Designing a nanobody against a sigma-70 region 4 protein

A helical surface that mixes nonpolar side chains with arginines and acidic residues poses an awkward problem: a binder has to cover the greasy parts without burying a charge that has no partner. The target here, Sigma-70 region 4 type 2 from Haliscomenobacter hydrossis, offers such a surface, bordered by loops. All structures and binding effects below are computed, and none has been measured.

Target sequence: MINHFRRGKAQPQSDDLSLASELPGEAFDPATQQMVEYVQELIKTSLSEEDQLIMRLRAIEDYTYQEIADIMGMPIDTVSTRIHRARRILRNKI

Starting nanobody: QVQLQESGGGLVQPGGSLRLSCAASGRTNDFLIVSWFRQAPGKEREFVAVASWIVNKTFYADSVQGRFTVSRDDAKNTVYLQMNSLKPEDTAVYYCAIPSVYSPGGRYGYWGQGTQVTVSA

Numbering is sequential along each chain rather than by an antibody scheme, and residues belong to the binder unless marked as the target's. Each trial modifies the template, meaning the best design so far, and is compared with it.

Trial 1 combines Pro99Ala, Pro104Ser and Gly105Ser in CDR3, and computed binding goes up. Pro99 lies against target Phe28, Thr32 and Val36, whereas Ala99 keeps only the phenylalanine, and both serines merely graze target Asp16. The binder shifts, however, bringing Phe31 of CDR1 onto target Met55 and Ala59. Removing two prolines may let the loops settle differently, though no substitution can be credited alone. All three enter the template.

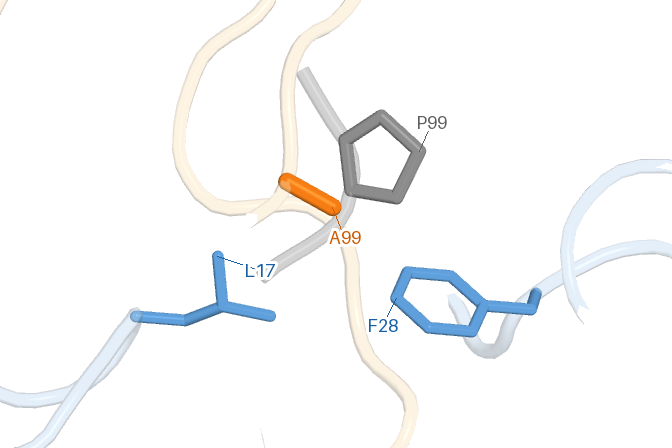
Pro99Ala near target Leu17 and Phe28, with the old binder laid onto the new pose; the old side chain is gray, the new one orange and the target residues blue. Here and below, any dashes link polar atoms that lie close in one sampled model; the discussion ignores those that don't recur across predictions.

Trial 2, Ile54Ser in CDR2 with Gly106Asn in CDR3, ranks about the same. Position 54 trades packing on target Leu90 for a backbone hydrogen bond with target Arg91. Asn106 keeps glycine's backbone bond to target Phe28 and adds packing there. Gains and losses may cancel, and the template stays.

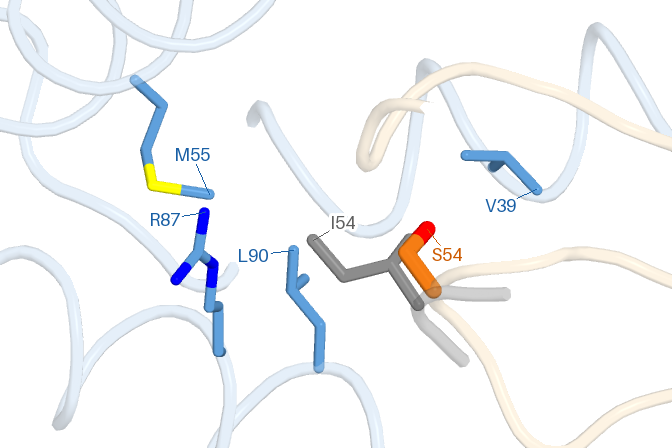
Ile54Ser with target Val39, Met55, Arg87 and Leu90.

In trial 3, Ile33Arg in CDR1 and Val55Ser in CDR2 give a design that ranks far worse. In the template, Ile33 rests on target Met35, and Val55 sits among target Tyr38, Val39, Leu42 and Leu90. The variant cannot be placed reliably, so its contacts are unknown, but a charge and a small hydroxyl are probably poor matches for this nonpolar surface.

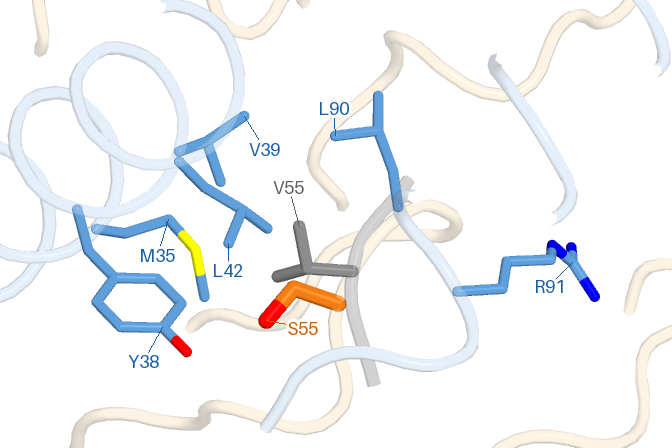
Val55Ser with target Tyr38, Val39, Leu42 and Leu90.

Trial 4 pairs Asp30Glu in CDR1 with Tyr108Ile in CDR3, and computed binding is essentially unchanged. Glu30 preserves the salt bridge to target Arg87. Ile108 gives up tyrosine's packing on target Ala27, Phe28 and Thr32, along with its hydrogen bonds. Ser105 moves onto target Phe28, which may compensate, but the contacts do not fully explain the tolerance. Neither substitution is kept.

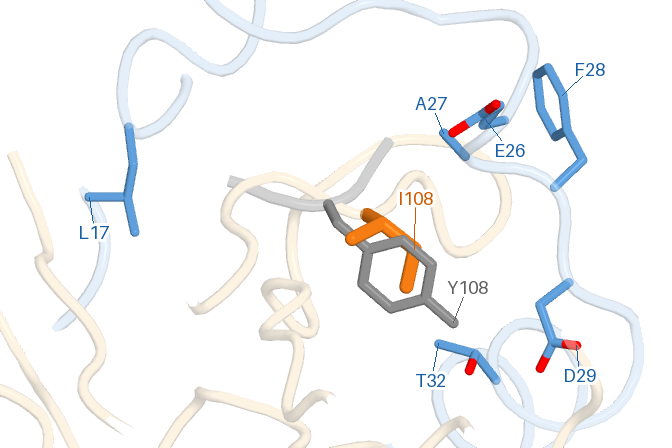
Tyr108Ile beside target Glu26, Ala27, Phe28, Asp29 and Thr32.

With Leu32Ser in CDR1 and Thr58Val in CDR2, trial 5 is superior by the score. Position 32 has no lasting contact before or after, and position 58 only brushes target Met35. Elsewhere, Asp30 gains target Met55, and Phe31 gains target Arg56 and Ile60. The same contacts appear in trial 2 without a net benefit, so the cause is unclear and probably indirect. Both substitutions carry forward.

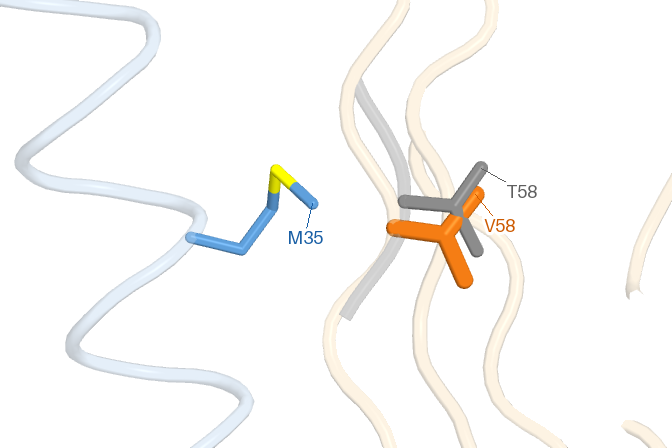
Thr58Val near target Met35.

Trial 6 makes Lys57Trp in CDR2 and Tyr102His in CDR3, and computed binding goes down sharply. Trp57 touches the same target residues as lysine, Met35 and Tyr38. His102 retains target Arg56 and Ile60 but loses target Gln40 and Ile43, and the binder shifts, costing Phe31 some packing. The smaller, more polar ring is a plausible cause, although tryptophan's bulk may contribute.

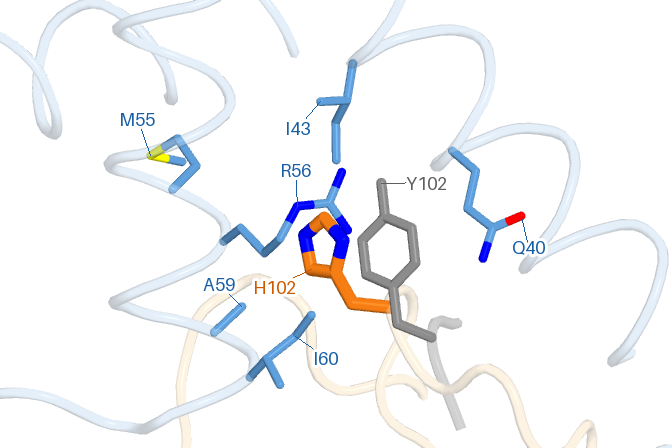
Tyr102His with target Gln40, Ile43, Arg56 and Ile60.

Trial 7 puts Asn29Phe, Phe31Tyr and Ser32Val into CDR1, and the result is expected to be a weaker binder. Phe29 loses asparagine's hydrogen bond to the backbone of target Ala59. Tyr31 leaves target Ile43, Arg56 and Ile60 and hydrogen-bonds to target Arg87, as though its hydroxyl draws the ring toward a polar partner. Position 32 still makes no lasting contact.

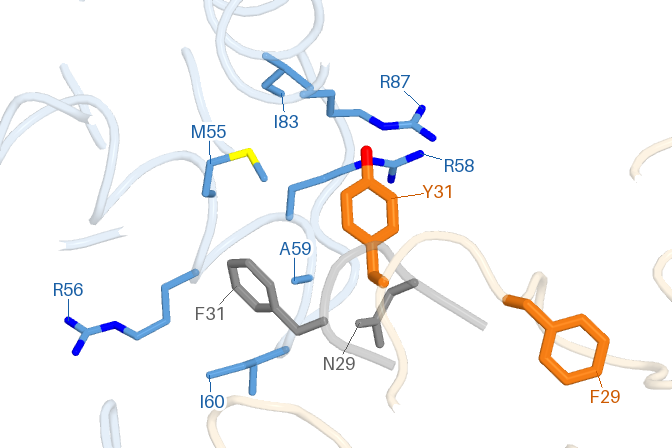
Phe31Tyr and Asn29Phe with target Met55, Arg58, Ala59 and Arg87.

Phe31Asn, Val101Thr and Gly106Asn make up trial 8, which ranks worse. Of the broad patch that Phe31 covers, Asn31 reaches only target Ala59. In CDR3, Thr101 keeps the backbone hydrogen bond to target Gln40 but loses target Val36, and the pose changes. Asn106 again adds packing on target Phe28, apparently too little to offset the lost nonpolar contact.

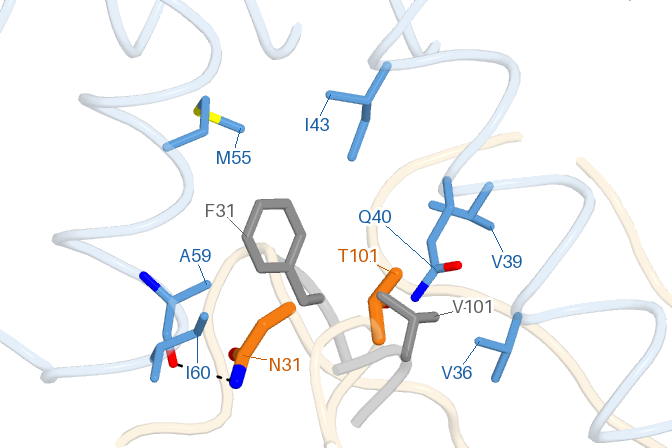
Phe31Asn and Val101Thr with target Val36, Val39, Gln40, Ile43 and Ala59.

Trial 9, with Val50Tyr in CDR2 and Ser103Asn in CDR3, is far inferior by the score. Val50 fits against target Thr32 and Met35, while Tyr50 keeps only the threonine. Asn103 finds target Phe28, but the binder moves and CDR1 loses packing. The large ring may not fit where valine does, though this trial cannot separate the two substitutions.

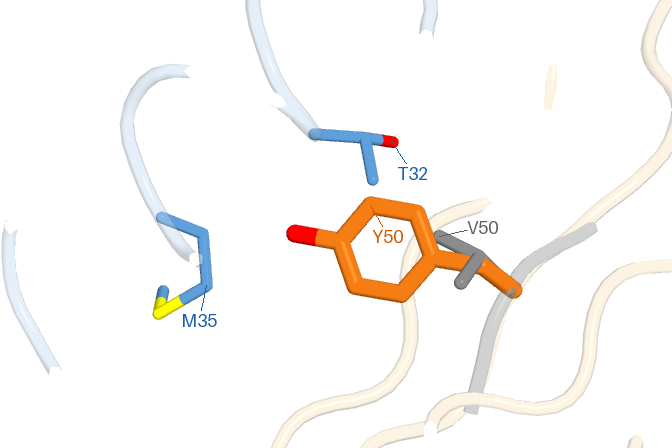
Val50Tyr near target Thr32 and Met35, with the old binder overlaid on the new pose.

Trial 10 introduces Phe59Ser in CDR2 with Ser100Tyr and Ser104Thr in CDR3, and computed binding holds roughly level. Ser59 surrenders the ring's packing on target Gln34 and Met35, while positions 100 and 104 have little or no contact either way. Ile33 regains target Met35, perhaps covering the loss. The template is unchanged.

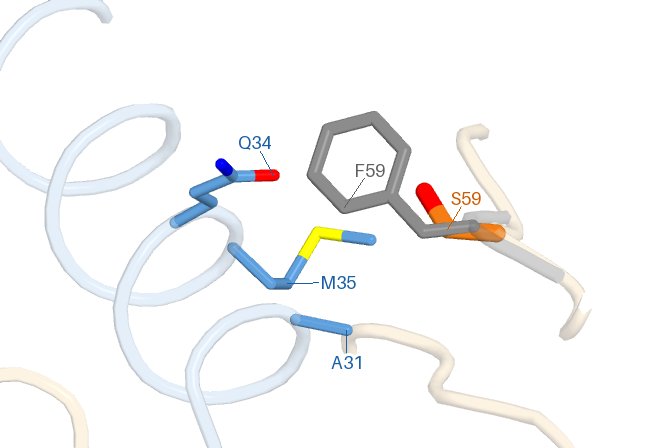
Phe59Ser beside target Ala31, Gln34 and Met35.

In trial 11, CDR3 takes Ile98Arg, Ser103Asp and Ser104Asp, and the design ranks worse. None of the original residues holds the target, and among the new ones only Asp104 grazes target Gln40. Still, the binder shifts, with Phe31 losing target Arg56 and Ile60 and Val101 losing target Val36. The added charges may reshape the loop.

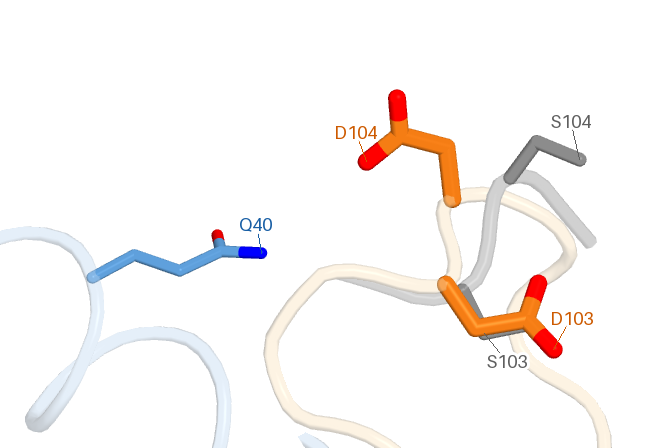
Ser104Asp and Ser103Asp near target Gln40, with the old binder overlaid on the new pose.

Trial 12 combines Ile54Arg, Phe59Tyr and Tyr110Ile, and is expected to be a much weaker binder. In the template, Ile54 lies against target Arg87 and Leu90, Phe59 against target Gln34 and Met35, and Tyr110 of CDR3 against target Leu17. No dependable pose emerges for the variant. Repulsion between Arg54 and target Arg87 and Arg91 is a reasonable guess.

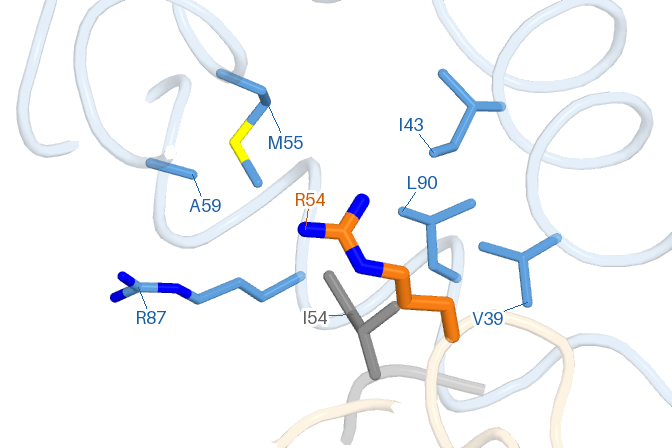
Ile54Arg near target Met55, Arg87 and Leu90, with the variant laid onto the template's pose.

With Asn29Val and Tyr102Ser in trial 13, computed binding goes down. Valine cannot supply the side-chain hydrogen bond to target Ala59, and Ser102 reaches only target Ile60, letting go of target Gln40, Ile43 and Arg56. The binder repositions, and a new salt bridge from Asp30 to target Arg58 seems insufficient to make up the difference.

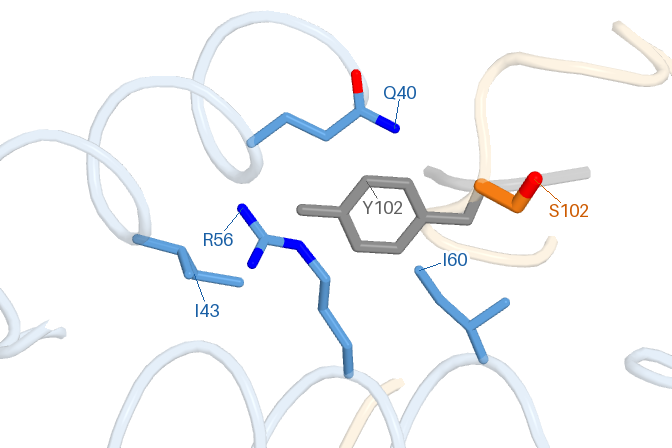
Tyr102Ser with target Gln40, Ile43, Arg56 and Ile60.

Trial 14 brings together Val55Met, Ser103Arg and Arg107His, and is inferior by the score. In CDR3, Arg103 gains target Ile60, and His107 touches target Ala27 as well as Glu26. Met55, however, loses valine's entire seat on target Tyr38, Val39, Leu42 and Leu90. That is the likeliest cost, suggesting that shape matters here as well as hydrophobicity.

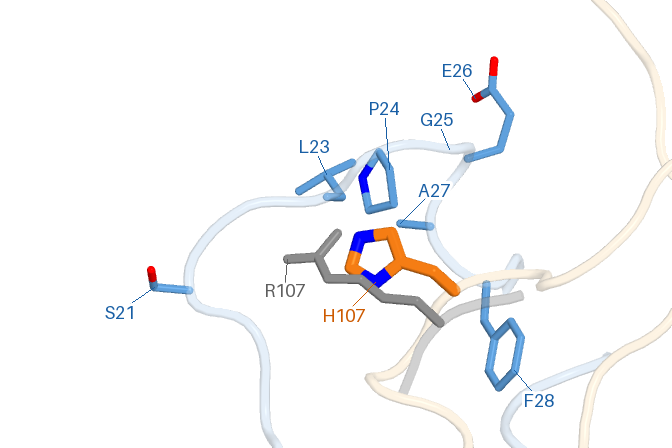
Arg107His beside target Gly25, Glu26, Ala27 and Phe28.

Trial 15 makes Gly106Asn and Gly109Pro in CDR3, and the design ranks better. Asn106 keeps the backbone bond to target Phe28 and packs against that residue. Gly109 only brushes target Leu17, and Pro109 has no lasting contact, but proline may stiffen the loop usefully. The gain comes despite lost hydrogen bonds from Ser35 to target Thr32 and from Tyr108 to target Asp29. Neither substitution is tested alone, and both join the template.

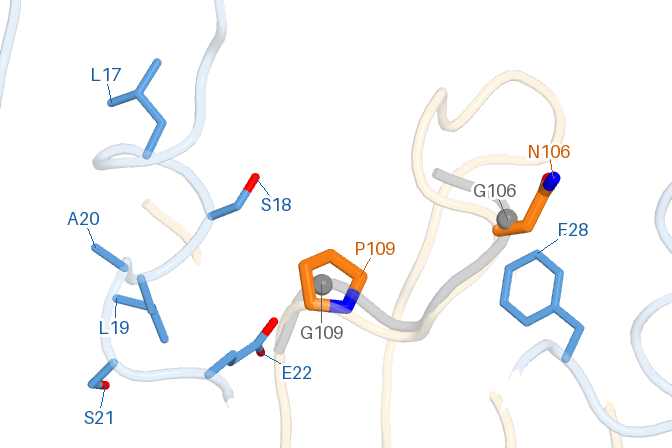
Gly106Asn and Gly109Pro with target Leu17, Glu22 and Phe28.

In trial 16, Asn106Trp and Tyr108Leu send computed binding steeply down. Trp106 loses both the bond and the packing with target Phe28, and Leu108 leaves target Phe28 and Thr32. The binder shifts, loosening CDR1 too. Since trial 4 tolerates losing Tyr108, the trouble may be tryptophan's bulk or the release of both holds at once.

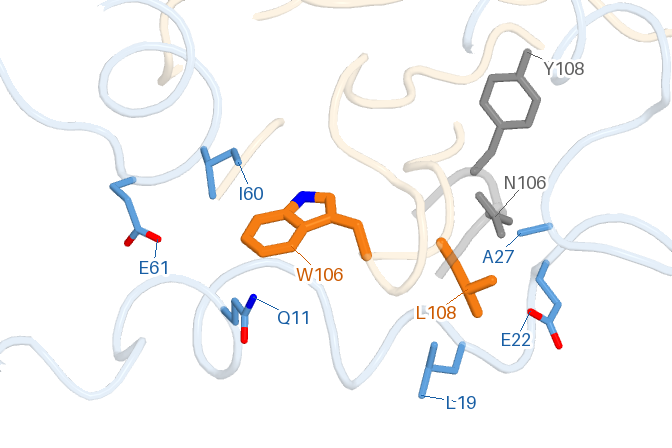
Tyr108Leu and Asn106Trp with target Leu19, Glu22, Ala27 and Ile60, the old binder overlaid on the new pose.

Trial 17, Ala51Pro with Ser52Val in CDR2, ranks far worse. Both original residues only skim the target. Val52 gains packing on target Met35, but the pose changes, and Asn29 and Asp30 lose their packing. Proline removes a backbone hydrogen-bond donor and may distort the strand leading into the loop.

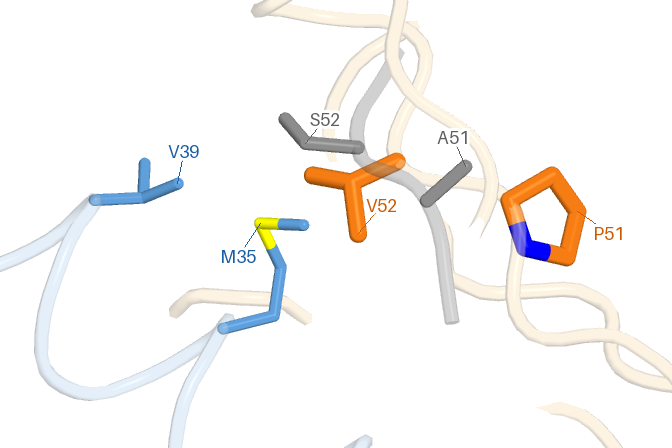
Ser52Val and Ala51Pro near target Met35 and Val39.

Trial 18 pairs Ile33Leu with Phe59Trp, and the variant is expected to be a weaker binder. Position 33 stays in marginal contact, while Trp59 adds target Tyr38 to the existing packing on target Gln34 and Met35. Meanwhile Asp30 loses target Met55, and Phe31 loses target Arg56 and Ile60. The local gain may come at the expense of CDR1's fit.

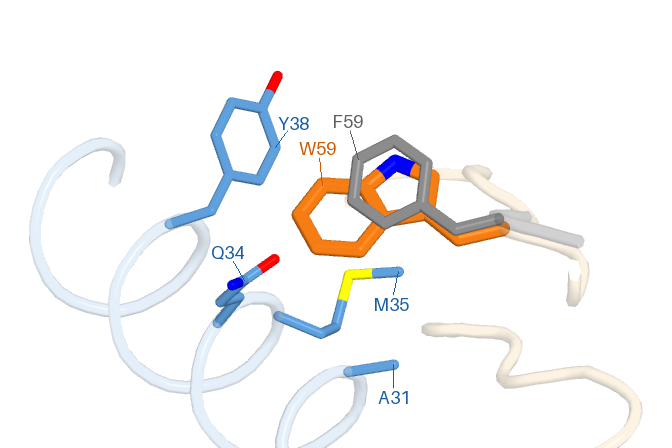
Phe59Trp with target Ala31, Gln34, Met35 and Tyr38.

The best design overall comes from trial 15. It carries Leu32Ser, Thr58Val, Pro99Ala, Pro104Ser, Gly105Ser, Gly106Asn and Gly109Pro, ranks far better than the start, and has a confidently predicted interface.

Final sequence: QVQLQESGGGLVQPGGSLRLSCAASGRTNDFSIVSWFRQAPGKEREFVAVASWIVNKVFYADSVQGRFTVSRDDAKNTVYLQMNSLKPEDTAVYYCAIASVYSSSNRYPYWGQGTQVTVSA

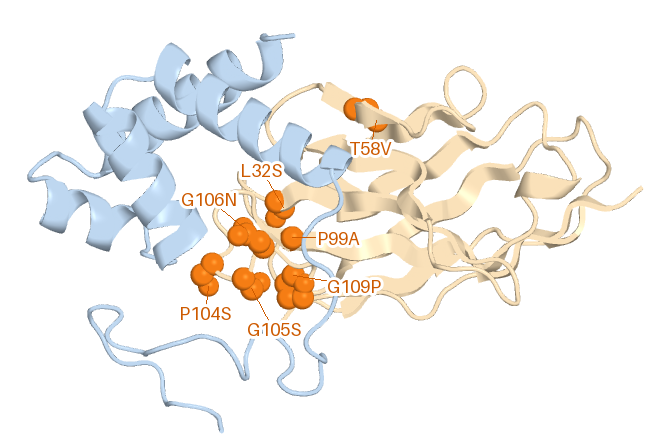
The final complex, with the target pale blue, the binder pale orange and the side chains that differ from the start as orange spheres.

Because every trial changes several residues, the preferences at single positions are inferences. The predictions favor Phe31 and Tyr102 as an aromatic pair over the target patch of Ile43, Met55, Ala59 and Ile60, and compact valines at 50, 55 and 101 along the target helix from Met35 to Leu42. Polar groups line the edge: Asn29 bonds to the backbone of target Ala59, an acid at 30 pairs with target Arg87, and Arg27 and Asp74 pair with target Asp62 and Arg91, respectively. Ala99, Asn106 and Tyr108 gather around target Phe28, with a backbone hydrogen bond from position 106.

The predictions disfavor designs with smaller or more polar residues at 31 and 102, a large ring at 50 or 106, serine or methionine at 55, arginine at 33 or 54, proline at 51, or several new charges in CDR3. They favor keeping the aromatic and valine contacts intact while adjusting the surrounding loop residues, many of which scarcely touch the target.